# Fitting an antibody to a helix and its flanking loops

The site posed a problem of mixed chemistry: a short helix and its neighbouring loops offered hydrophobic side chains interspersed with charges, amides and exposed backbone. Covering the former can pay, but stripping water from the latter costs energy unless the binder supplies new partners. The target was a single-stranded DNA-binding protein from Clostridium, possibly one domain of it, and the binder was an antibody Fv. All structures and binding effects here were computed, not measured.

Target sequence: MNKVYLIGRVTRDLELQHYGTSKRSYIQFTLAVNEYNSATKQDSTNFINVVAFDRKAEILSQYITKGHKLSIQGKIRTGSYFDKNNEKKYTVDIILDDFNFIDNKPNVI

Starting design: VH: EVKLLESGPGLVAPSESLSITCTISGFSDTRFRLSWIRQPPGKGLEWLGVIFAKGNAYFNSLFKSRLSITRDNSKSQVFLEMDSLQTDDTAMYYCAKLMSLGAMDYWGQGTSVTVSS VL: EIVMTQSPKFMSTSIGDRVNITCKATQNIDKFITWYQQKPGQSPQALIFLGSQRFTGVPARFTGSGSGTDFTLTINNVKSEDLADYFCLQSVQIENTFGSGTKLEIK

The two are predicted to dock like this:
């Protein structure tokens, strides 16, 4: 089983992107996920990379903006690449399966 | 208050080009997204396209070869260009501001374009 | 391409009646539909978004329902100011599609 559930806020405006020869739609964004530790009375924020494809990308591009609070569900995708110094770097993204609005208006006006 | 105003040529000869400007006032956020819609006399609404804040534009596939949408954020203006007009391009042309949640919350009053020889 | 088929095309009703306007999508659009009202001589105005949520200032007699492919705009207790054309819009695709429209006339 590979399933992730997150609630967080979109950190910047989204732009619909196209993959390859501009055929397949996708969107990448970062979700700010806050945790409050009541014992320390401190917030911490995790910045989680999320990728959506095709119809979901087109919906997100039209329905969310910076500051929007979402719930998402998806699966973890890991990857790696070699940087310009030939060093292996690892990546973690969430592949979006579904989302819901937590609020109906963005935090920014 | 947010206001949108279309400014166009009114009358265009067949095979000529159309240029319409949408000016947005009363709104300081340059992240706005804008759609173009037209309505032929006595008919329904036709979605023409949308432009996003950074200039990426998307079009109705029926008109894609004839349309261009661009923007100048410093002037809060969006431009619709349409080539090779024919008489069936006669319509009221609207710009509308796209809010989050997929709806157009502010519409201009429209500008009438007649294509006639 | 997603086609939005709207019915009825025309409707004549009386003040106080209940009116249903339907919109059918050729593909599942979940709840990503918006309803617009266009009064004579005016620009369209948004009524309902996300299938069932009213815009600020829209009277409670306007309700939206449905999900998937079948959607309904209901006008309860029709008033004379409801004389208008009504349109649905899908926005699951970046290329949006309006329904063909419903002209509501008041007897």
């Amino acid at each position: 089983m590979n399933k992730v559930y997150l609630i967080g806020r979109v950190t910047r405006d989204l732009e619909l992107q196209h993959y390859g020869t501009s055929k397949r739609s996708y969107i990448q964004f970062t979700l700010a996920v806050n945790e409050y530790n009541s014992a320390t009375k401190q917030d911490s924020t995790n910045f989680i990379n999320v990728v959506a494809f095709d119809r979901k990308a087109e919906i997100l591009s039209q329905y969310i903006t910076k500051g929007h609070k979402l719930s998402i569900q998806g699966k973890i995708r890991t990857g790696s690449y070699f940087d310009k110094n030939n060093e292996k770097k690892y990546t973690v993204d969430i592949i979006l399966d579904d989302f819901n609005f937590i609020d109906n208006k963005p935090n920014v006006i | 208050e947010v206001k949108l105003l279309e400014s166009g040529p009114g009358l265009v000869a067949p095979s000529e080009s159309l240029s319409i400007t949408c000016t947005i006032s009363g709104f300081s956020d340059t992240r706005f997204r804008l759609s173009w819609i037209r309505q032929p006399p006595g008919k329904g609404l036709e979605w023409l396209g949308v432009i996003f804040a950074k200039g990426n534009a998307y079009f109705n596939s029926l008109f894609k070869s004839r349309l261009s949408i661009t923007r100048d954020n410093s002037k809060s203006q969006v431009f619709l260009e349409m080539d090779s007009l024919q008489t069936d391009d006669t319509a009221m042309y609207y710009c509308a501001k796209l809010m989050s949640l997929g709806a157009m919350d502010y519409w201009g009053q429209g500008t009438s374009v007649t294509v006639s020889s | 391409e997603i086609v939005m088929t709207q019915s009825p095309k025309f409707m004549s009703t009386s003040i106080g009646d209940r009116v249903n306007i339907t919109c059918k999508a050729t593909q599942n659009i979940d709840k990503f539909i918006t309803w617009y009202q266009q009064k004579p001589g005016q620009s369209p105005q948004a009524l309902i978004f996300l299938g069932s949520q009213r815009f600020t200032g829209v009277p409670a007699r306007f309700t939206g329902s449905g999900s998937g492919t079948d959607f309904t705009l209901t006008i309860n207790n029709v008033k004379s100011e409801d004389l208008a054309d009504y349109f649905c819009l899908q926005s699951v695709q970046i290329e949006n599609t309006f329904g063909s429209g419903t002209k509501l006339e008041i007897k």

Numbering runs sequentially along each chain, without an antibody numbering scheme. Binder residues carry the label VH or VL, and unlabelled residues belong to the target. Each trial was made from, and compared with, the best design so far, called the working design.

In the starting model, CDR-L1 and CDR-L3 met the helix from Arg55 to Tyr63, CDR-H3 reached its end, and CDR-H2 lay along the loop from Glu15 to His18.

## CDR-L1 and the hydrophobic face of the helix

As a result of VL F32A, the first trial, predicted affinity fell sharply. VL Phe32 had rested against Ile59, Tyr63 and Phe99, and with alanine there the complex could not be modelled reliably. A methyl group presumably could not cover this hydrophobic patch as a ring had. The starting design stayed.

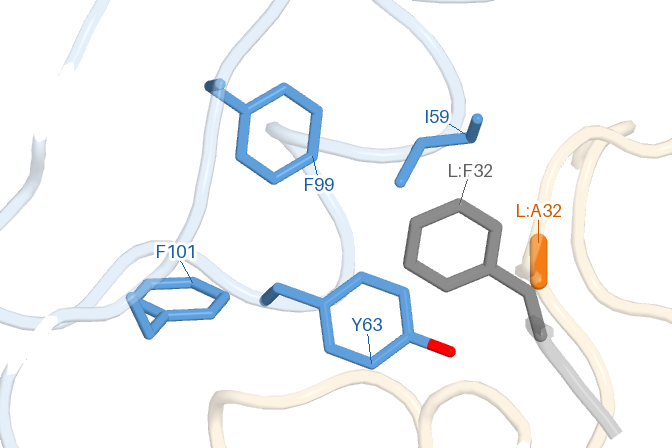
VL F32A beside target Ile59, Tyr63, Phe99 and Phe101, with the old side chain gray, the new one orange and the target's residues blue. In every panel, a dashed line is a polar contact in that particular model; the text follows the consensus of the predictions, so the two can differ.

Trial 2 compared VH L101M plus VL F32Y with the working design, and the computed outcome was positive for binding. In CDR-H3, VH Met101 kept the leucine's backbone hydrogen bond to Tyr63 and its contact with His68, while trading Asn104 for packing against Tyr63 and Phe101. VL Tyr32 still covered Ile59 and Tyr63 but met Phe101 in place of Phe99. A flexible thioether and a ring may together have fitted this aromatic patch more closely, though their shares could not be separated. Both were carried forward.

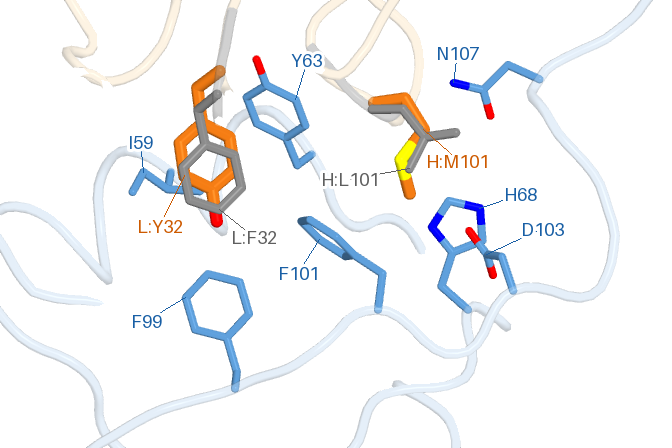
VH L101M and VL F32Y among target residues including Ile59, Tyr63, His68, Phe99 and Phe101.

For VL K31Y, in trial 3, the prediction was weaker binding. Neither lysine nor tyrosine at this CDR-L1 position held a steady contact with the target. Elsewhere, VH Met99 gained contact with Pro106 and VL Asp30 formed a salt bridge with Arg55, so the contacts did not explain the decline. The lysine stayed.

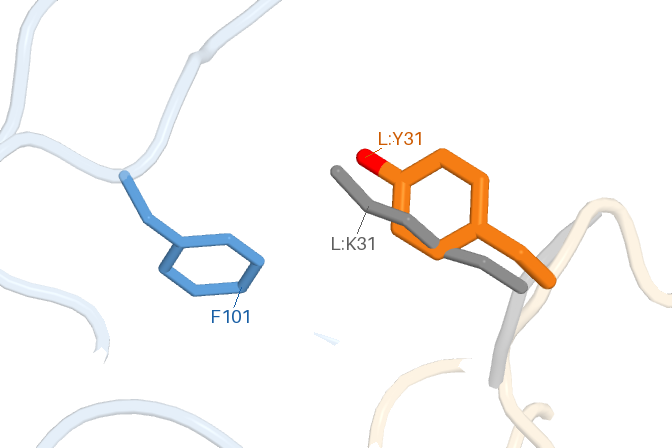
VL K31Y, drawn with target Phe101.

## The heavy-chain loops and their neighbours

With VH Y58K, S100A and Y106F and VL F49W in trial 4, expected affinity dropped steeply. VH Tyr58 had hydrogen-bonded to the Leu16 backbone and leaned on Leu16 and His18, while VL Phe49, in the framework, had touched Pro106. VH Ser100 had only grazed the target, and VH Tyr106 had no lasting contact. No dependable binding mode emerged. Replacing a ring with a charge beside Leu16 was one plausible cause among several, and all four were discarded.

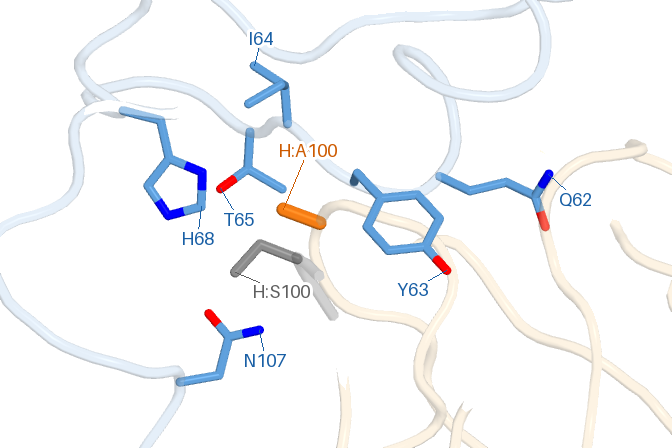
VH S100A near target Gln62, Tyr63, Thr65, His68 and Asn107, with the variant laid onto the earlier design's pose.

Set against the working design, VH A53G with Y58L in trial 5 was computed to be about flat for binding. VH Leu58 kept the packing against Leu16 and His18 but had no hydroxyl for the backbone hydrogen bond. VH Gly53 lost the alanine's backbone bond to Glu15, VH Asn56 also let go of Glu15, and VH Lys64 came near the like charge of Lys23. That these losses cost so little suggested that hydrophobic cover mattered more along this loop than any one polar link. Neither substitution was kept.

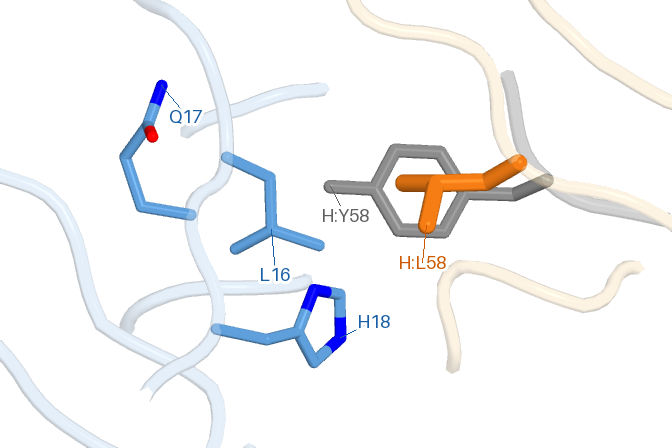
VH Y58L beside target Leu16, Gln17 and His18.

Trial 6 concerned VH G102L and Y106R, and predicted binding was far worse. VH Gly102 had made a backbone-to-backbone hydrogen bond with Gln62, whereas VH Tyr106 had been out of steady contact. The variant's placement was uncertain. Glycine permits close approach and unusual backbone angles, which leucine may have prevented, although the new arginine could also have contributed. The pair was dropped.

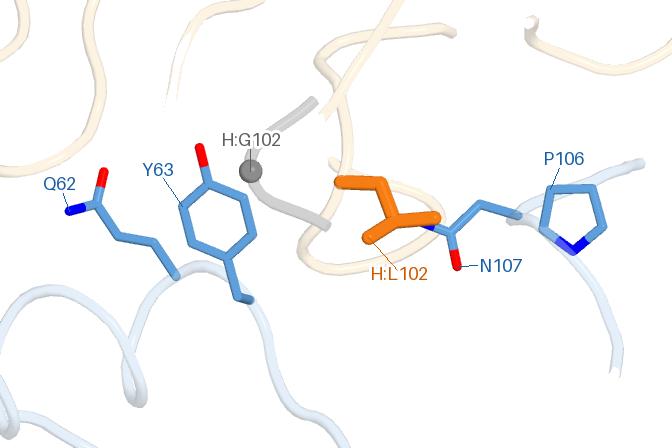
VH G102L near target Gln62, Tyr63, Pro106 and Asn107, with the variant laid onto the earlier design's pose.

Following VH S100E and VL Y32V in trial 7, modelled affinity decreased greatly, and no trustworthy complex was obtained. VH Ser100 had sat lightly against the end of the helix, where a longer, charged side chain might have been hard to accommodate. Valine removed the ring that had covered Ile59, Tyr63 and Phe101, echoing the first trial. Either could have been responsible, and neither was retained.

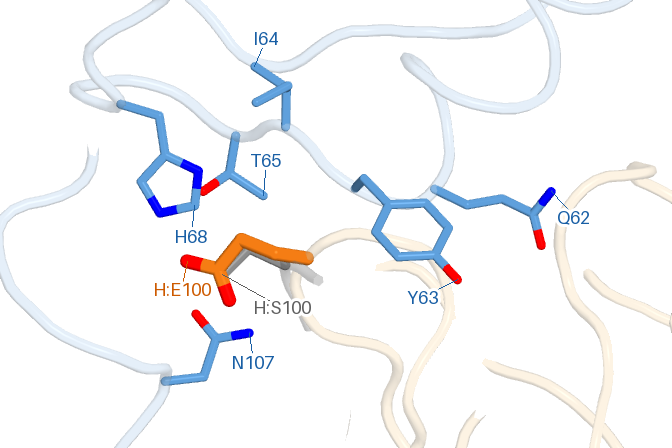
VH S100E near target Gln62, Tyr63, Thr65 and His68, with the variant laid onto the earlier design's pose.

Trial 8 weighed VH R33L, A53Q and M101Y and VL I29Q against the working design, with a strongly negative computed outcome for binding. VH Arg33 had hydrogen-bonded to the Ser61 backbone, which a leucine side chain cannot do. VH Ala53 had bonded to Glu15 through its own backbone, and VH Met101 had fitted among Tyr63, His68 and Phe101, where a rigid ring might have been awkward. VL Ile29 had no steady contact. With the new pose unresolved, no single cause could be assigned, and the set was discarded.

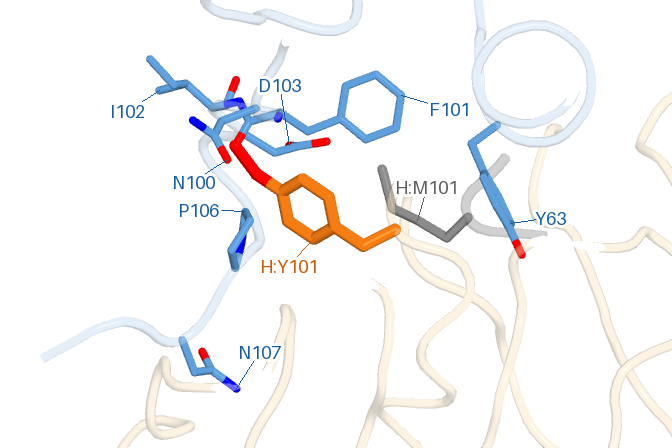
VH M101Y with target residues including Tyr63, Phe101, Asp103 and Pro106.

## Around Gln62 and the end of the helix

The substitutions in trial 9 were VL D30E and N96Y, and binding was predicted to worsen greatly. VL Asp30 had made no persistent contact, but VL Asn96 in CDR-L3 had hydrogen-bonded to Gln62, which VH Gly102, VL Ser91 and VL Gln93 also held. The model could not settle on a docking. A tyrosine may have been too large for that polar cluster, though it was not tested alone. Both were dropped.

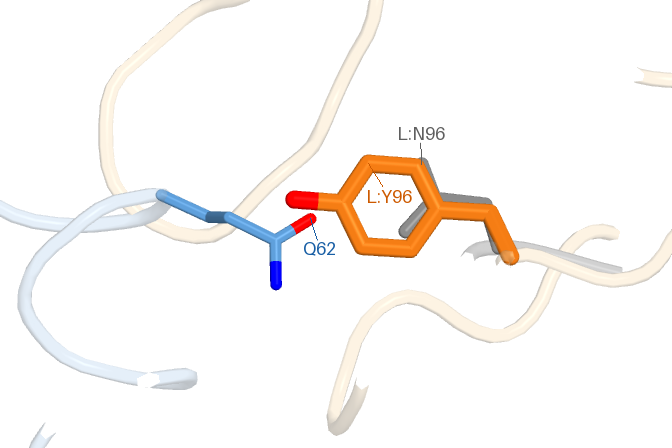
VL N96Y beside target Gln62, with the variant laid onto the earlier design's pose.

As a result of VH M99A, in trial 10, predicted affinity rose. This CDR-H3 methionine had only brushed Gln62, Asn107 and Val108, and alanine still brushed the first two. No new interaction accounted for the gain. Removing a long side chain that contributed little may have let the loop or the target's C-terminal tail settle more comfortably. VH Ala99 joined the working design.

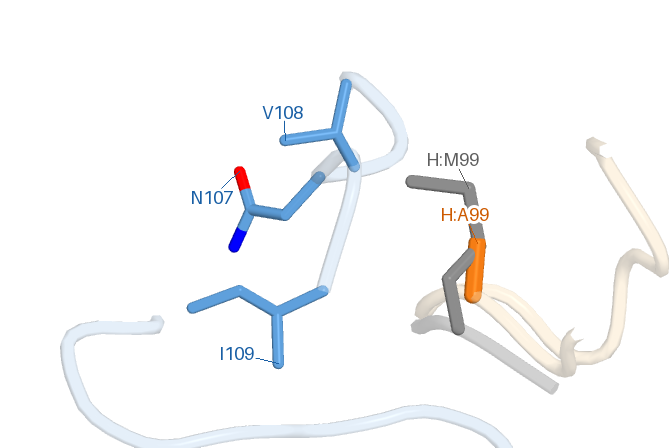
VH M99A near target Asn107, Val108 and Ile109.

In trial 11, VH R33H with VL F55N was computed to bind far more weakly than the working design, and its position on the target was unclear. Histidine probably lacked the arginine's reach to the Ser61 backbone. In CDR-L2, asparagine put a small polar group where VL Phe55 had lain against Pro106. The two effects could not be disentangled, and neither substitution was kept.

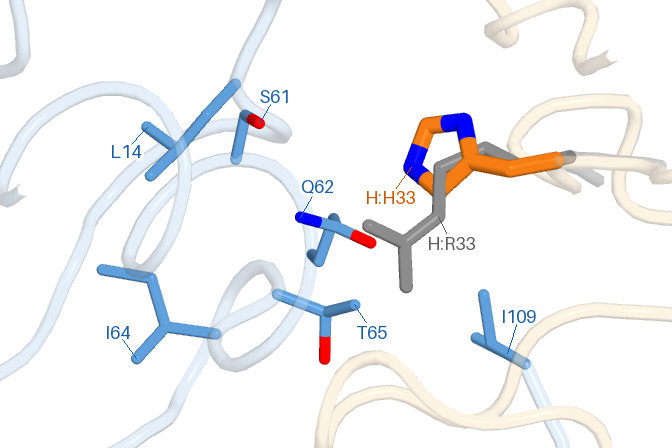
VH R33H near target Leu14, Ser61, Gln62 and Thr65, with the variant laid onto the earlier design's pose.

## Across CDR-H2, CDR-H3 and CDR-L3

Trial 12 combined VH L34V, Y58W and A103I with VL Q93D, and modelled binding improved. VH Trp58 preserved the hydrogen bond to the Leu16 backbone and, though it lost the tyrosine's bond to His18, spread its larger ring over Leu16, Gln17, His18 and Ser25. VH Ile103 reached Pro106, which alanine had not. VL Asp93 kept the backbone bond to Gln62 and added a salt bridge with Arg55, despite lying near the like charge of Glu58. VH residue 34 stayed out of steady contact.

Nearby, VH Phe52 gained Leu16 and VH Asn56 bonded to Gln17, while VL Asn28 released Arg55 and VL Phe49 left Asn104. Broader packing and the new charge pair were plausible sources of the gain, but none was isolated. All four were carried forward.

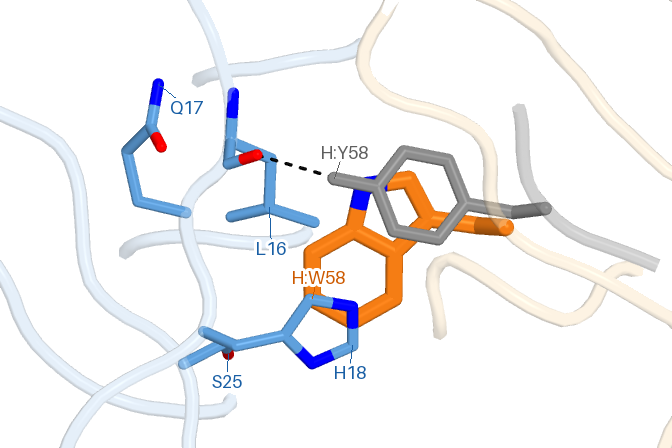
VH Y58W against target Leu16, Gln17, His18 and Ser25.

With VH D105Q and VL S91G, D93S and I94F in trial 13, expected affinity fell a long way. VL Gly91 retained the backbone bond to Gln62 but lost the serine's hydrogen bond and packing with Tyr63. VL Ser93 gave up both the Arg55 salt bridge and the Gln62 bond, and VL Phe94 kept Leu16 and Glu58 but no longer packed against Gln62. VH residue 105 barely met the tail in either form. VL Asn28 regained Arg55, but VH Ala53 and VH Asn56 lost their hydrogen bonds to the target. A loosened hold on the helix likely contributed, and the set was dropped.

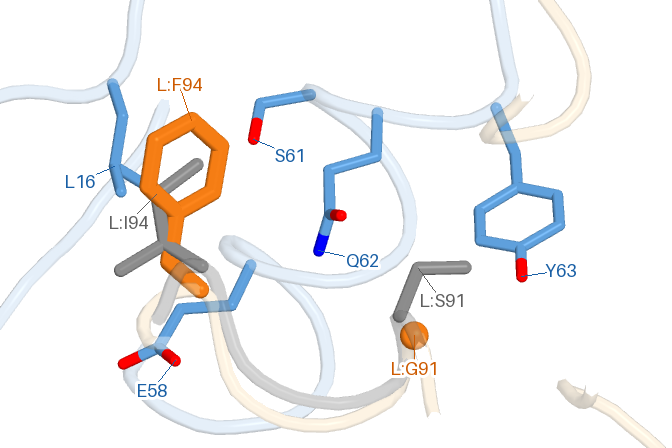
VL I94F and S91G beside target Leu16, Glu58, Ser61, Gln62 and Tyr63.

Trial 14 compared VH S100N, M101Q and G102T and VL Y32I with the working design, and the computed outcome for binding was heavily negative. The binder shifted on the target. VH Asn100 lacked the bond that serine had by then formed to the Asn107 backbone. VH Gln101 moved from Tyr63, Phe101, Asn104 and Pro106 to Gln62, Thr65 and the Ile64 backbone, and both it and VH Thr102 lost their backbone pairing with the helix. VL Ile32 reached only Tyr63. CDR-H2 exchanged bonds with Glu15 and Gln17 for new ones with Leu16, His18 and Ser25, which apparently did not make up for the disrupted centre. Nothing was retained.

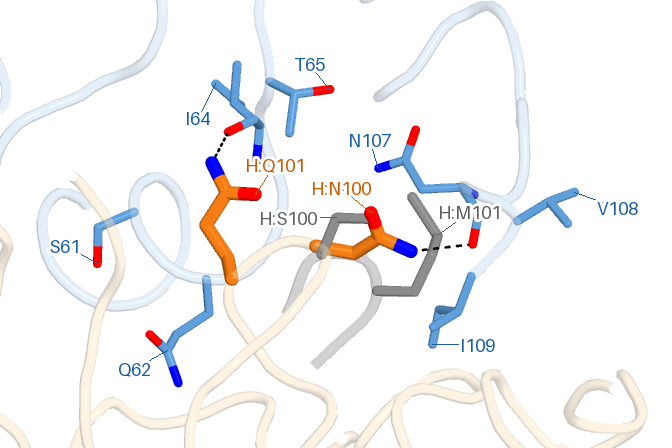
VH M101Q and S100N near target Gln62, Ile64, Thr65 and Asn107, with the old binder laid onto the new pose.

## The C-terminal tail and the Glu15 loop

For VL I33L and F55Y, in trial 15, predicted binding held. VL residue 33 only skimmed Tyr63 as either isomer. VL Tyr55 stayed against Pro106 but lost the phenylalanine's contact with Val108. The working design stood.

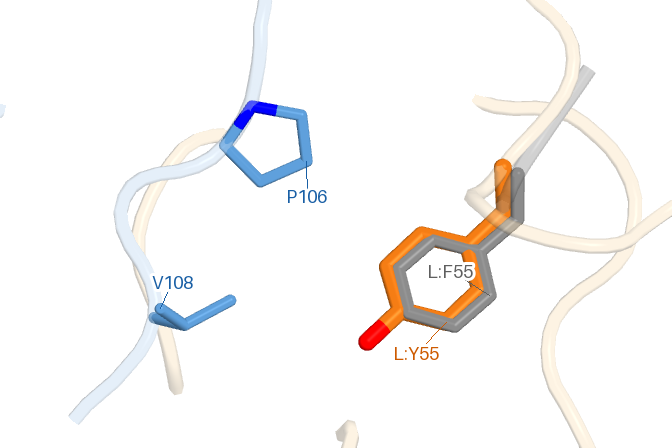
VL F55Y beside target Pro106 and Val108.

With VL F55Y alone, in trial 16, modelled affinity was again about unchanged. The ring still met Pro106 without Val108, suggesting that the Val108 contact was dispensable and that the hydroxyl added little. VL Phe55 stayed.

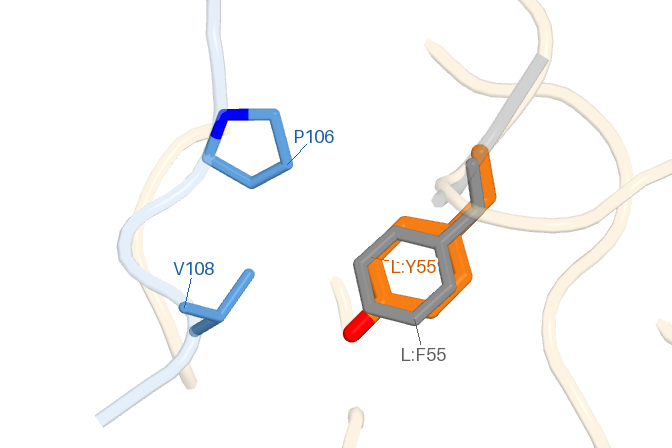
VL F55Y as a single substitution, with target Pro106 and Val108.

Trial 17 set VH K54R with VL F55Y against the working design, and the computed outcome was roughly neutral for binding. VH Arg54, like lysine, lay against Glu15 and bonded to it through the backbone, an interaction available to either residue. VL Tyr55 behaved as before, and VH Asn56 lost its bond to Gln17. Neither substitution was adopted.

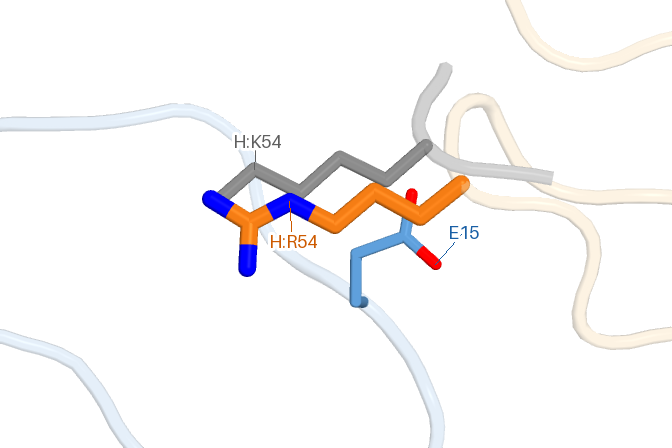
VH K54R beside target Glu15.

## The complete interface

The best design overall came from trial 12 and carried VH L34V, Y58W, M99A, L101M and A103I with VL F32Y and Q93D. Its interface was modelled with confidence, and it was predicted to bind far better than the starting design.

Final design: VH: EVKLLESGPGLVAPSESLSITCTISGFSDTRFRVSWIRQPPGKGLEWLGVIFAKGNAWFNSLFKSRLSITRDNSKSQVFLEMDSLQTDDTAMYYCAKLASMGIMDYWGQGTSVTVSS VL: EIVMTQSPKFMSTSIGDRVNITCKATQNIDKYITWYQQKPGQSPQALIFLGSQRFTGVPARFTGSGSGTDFTLTINNVKSEDLADYFCLQSVDIENTFGSGTKLEIK

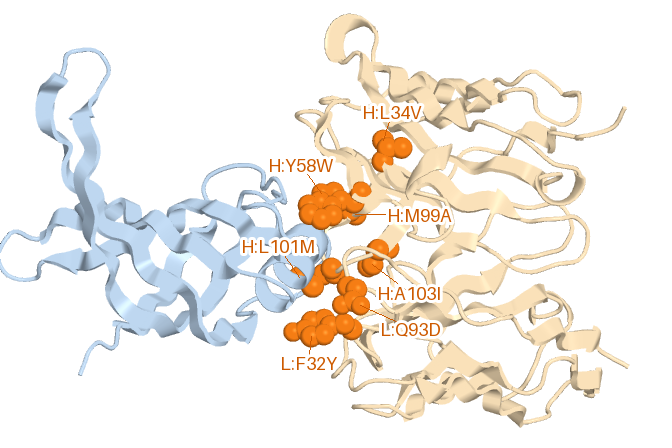
The whole final complex, with the target pale blue, the binder pale orange and the side chains that differ from the start as orange spheres.

The predictions favored a binder that combined hydrophobic cover with a close polar fit to the helix. The patch formed by Ile59, Tyr63 and Phe101 was best served by an aromatic ring at VL 32 alongside a flexible, nonpolar methionine at VH 101. The end of the helix suited glycine at VH 102 and small polar residues at VL 91 and VL 96, all bonded to Gln62, with VH Arg33 reaching the Ser61 backbone. CDR-H3 also did better with a small side chain at VH 99.

On the flanks, the favored design placed a broad ring at VH 58 over Leu16 to His18, an acid at VL 93 near Arg55, and isoleucine at VH 103 against Pro106, though these were supported only as a group. Either phenylalanine or tyrosine served at VL 55, and either lysine or arginine at VH 54.

The clearest things to avoid were shrinking the ring at VL 32 and placing tyrosine at VL 31. More tentatively, since they were tested only in combinations, the predictions disfavored bulk at VH 102 or VL 96, replacing VH Arg33, and removing the CDR-L3 side chains that held Tyr63 and Arg55.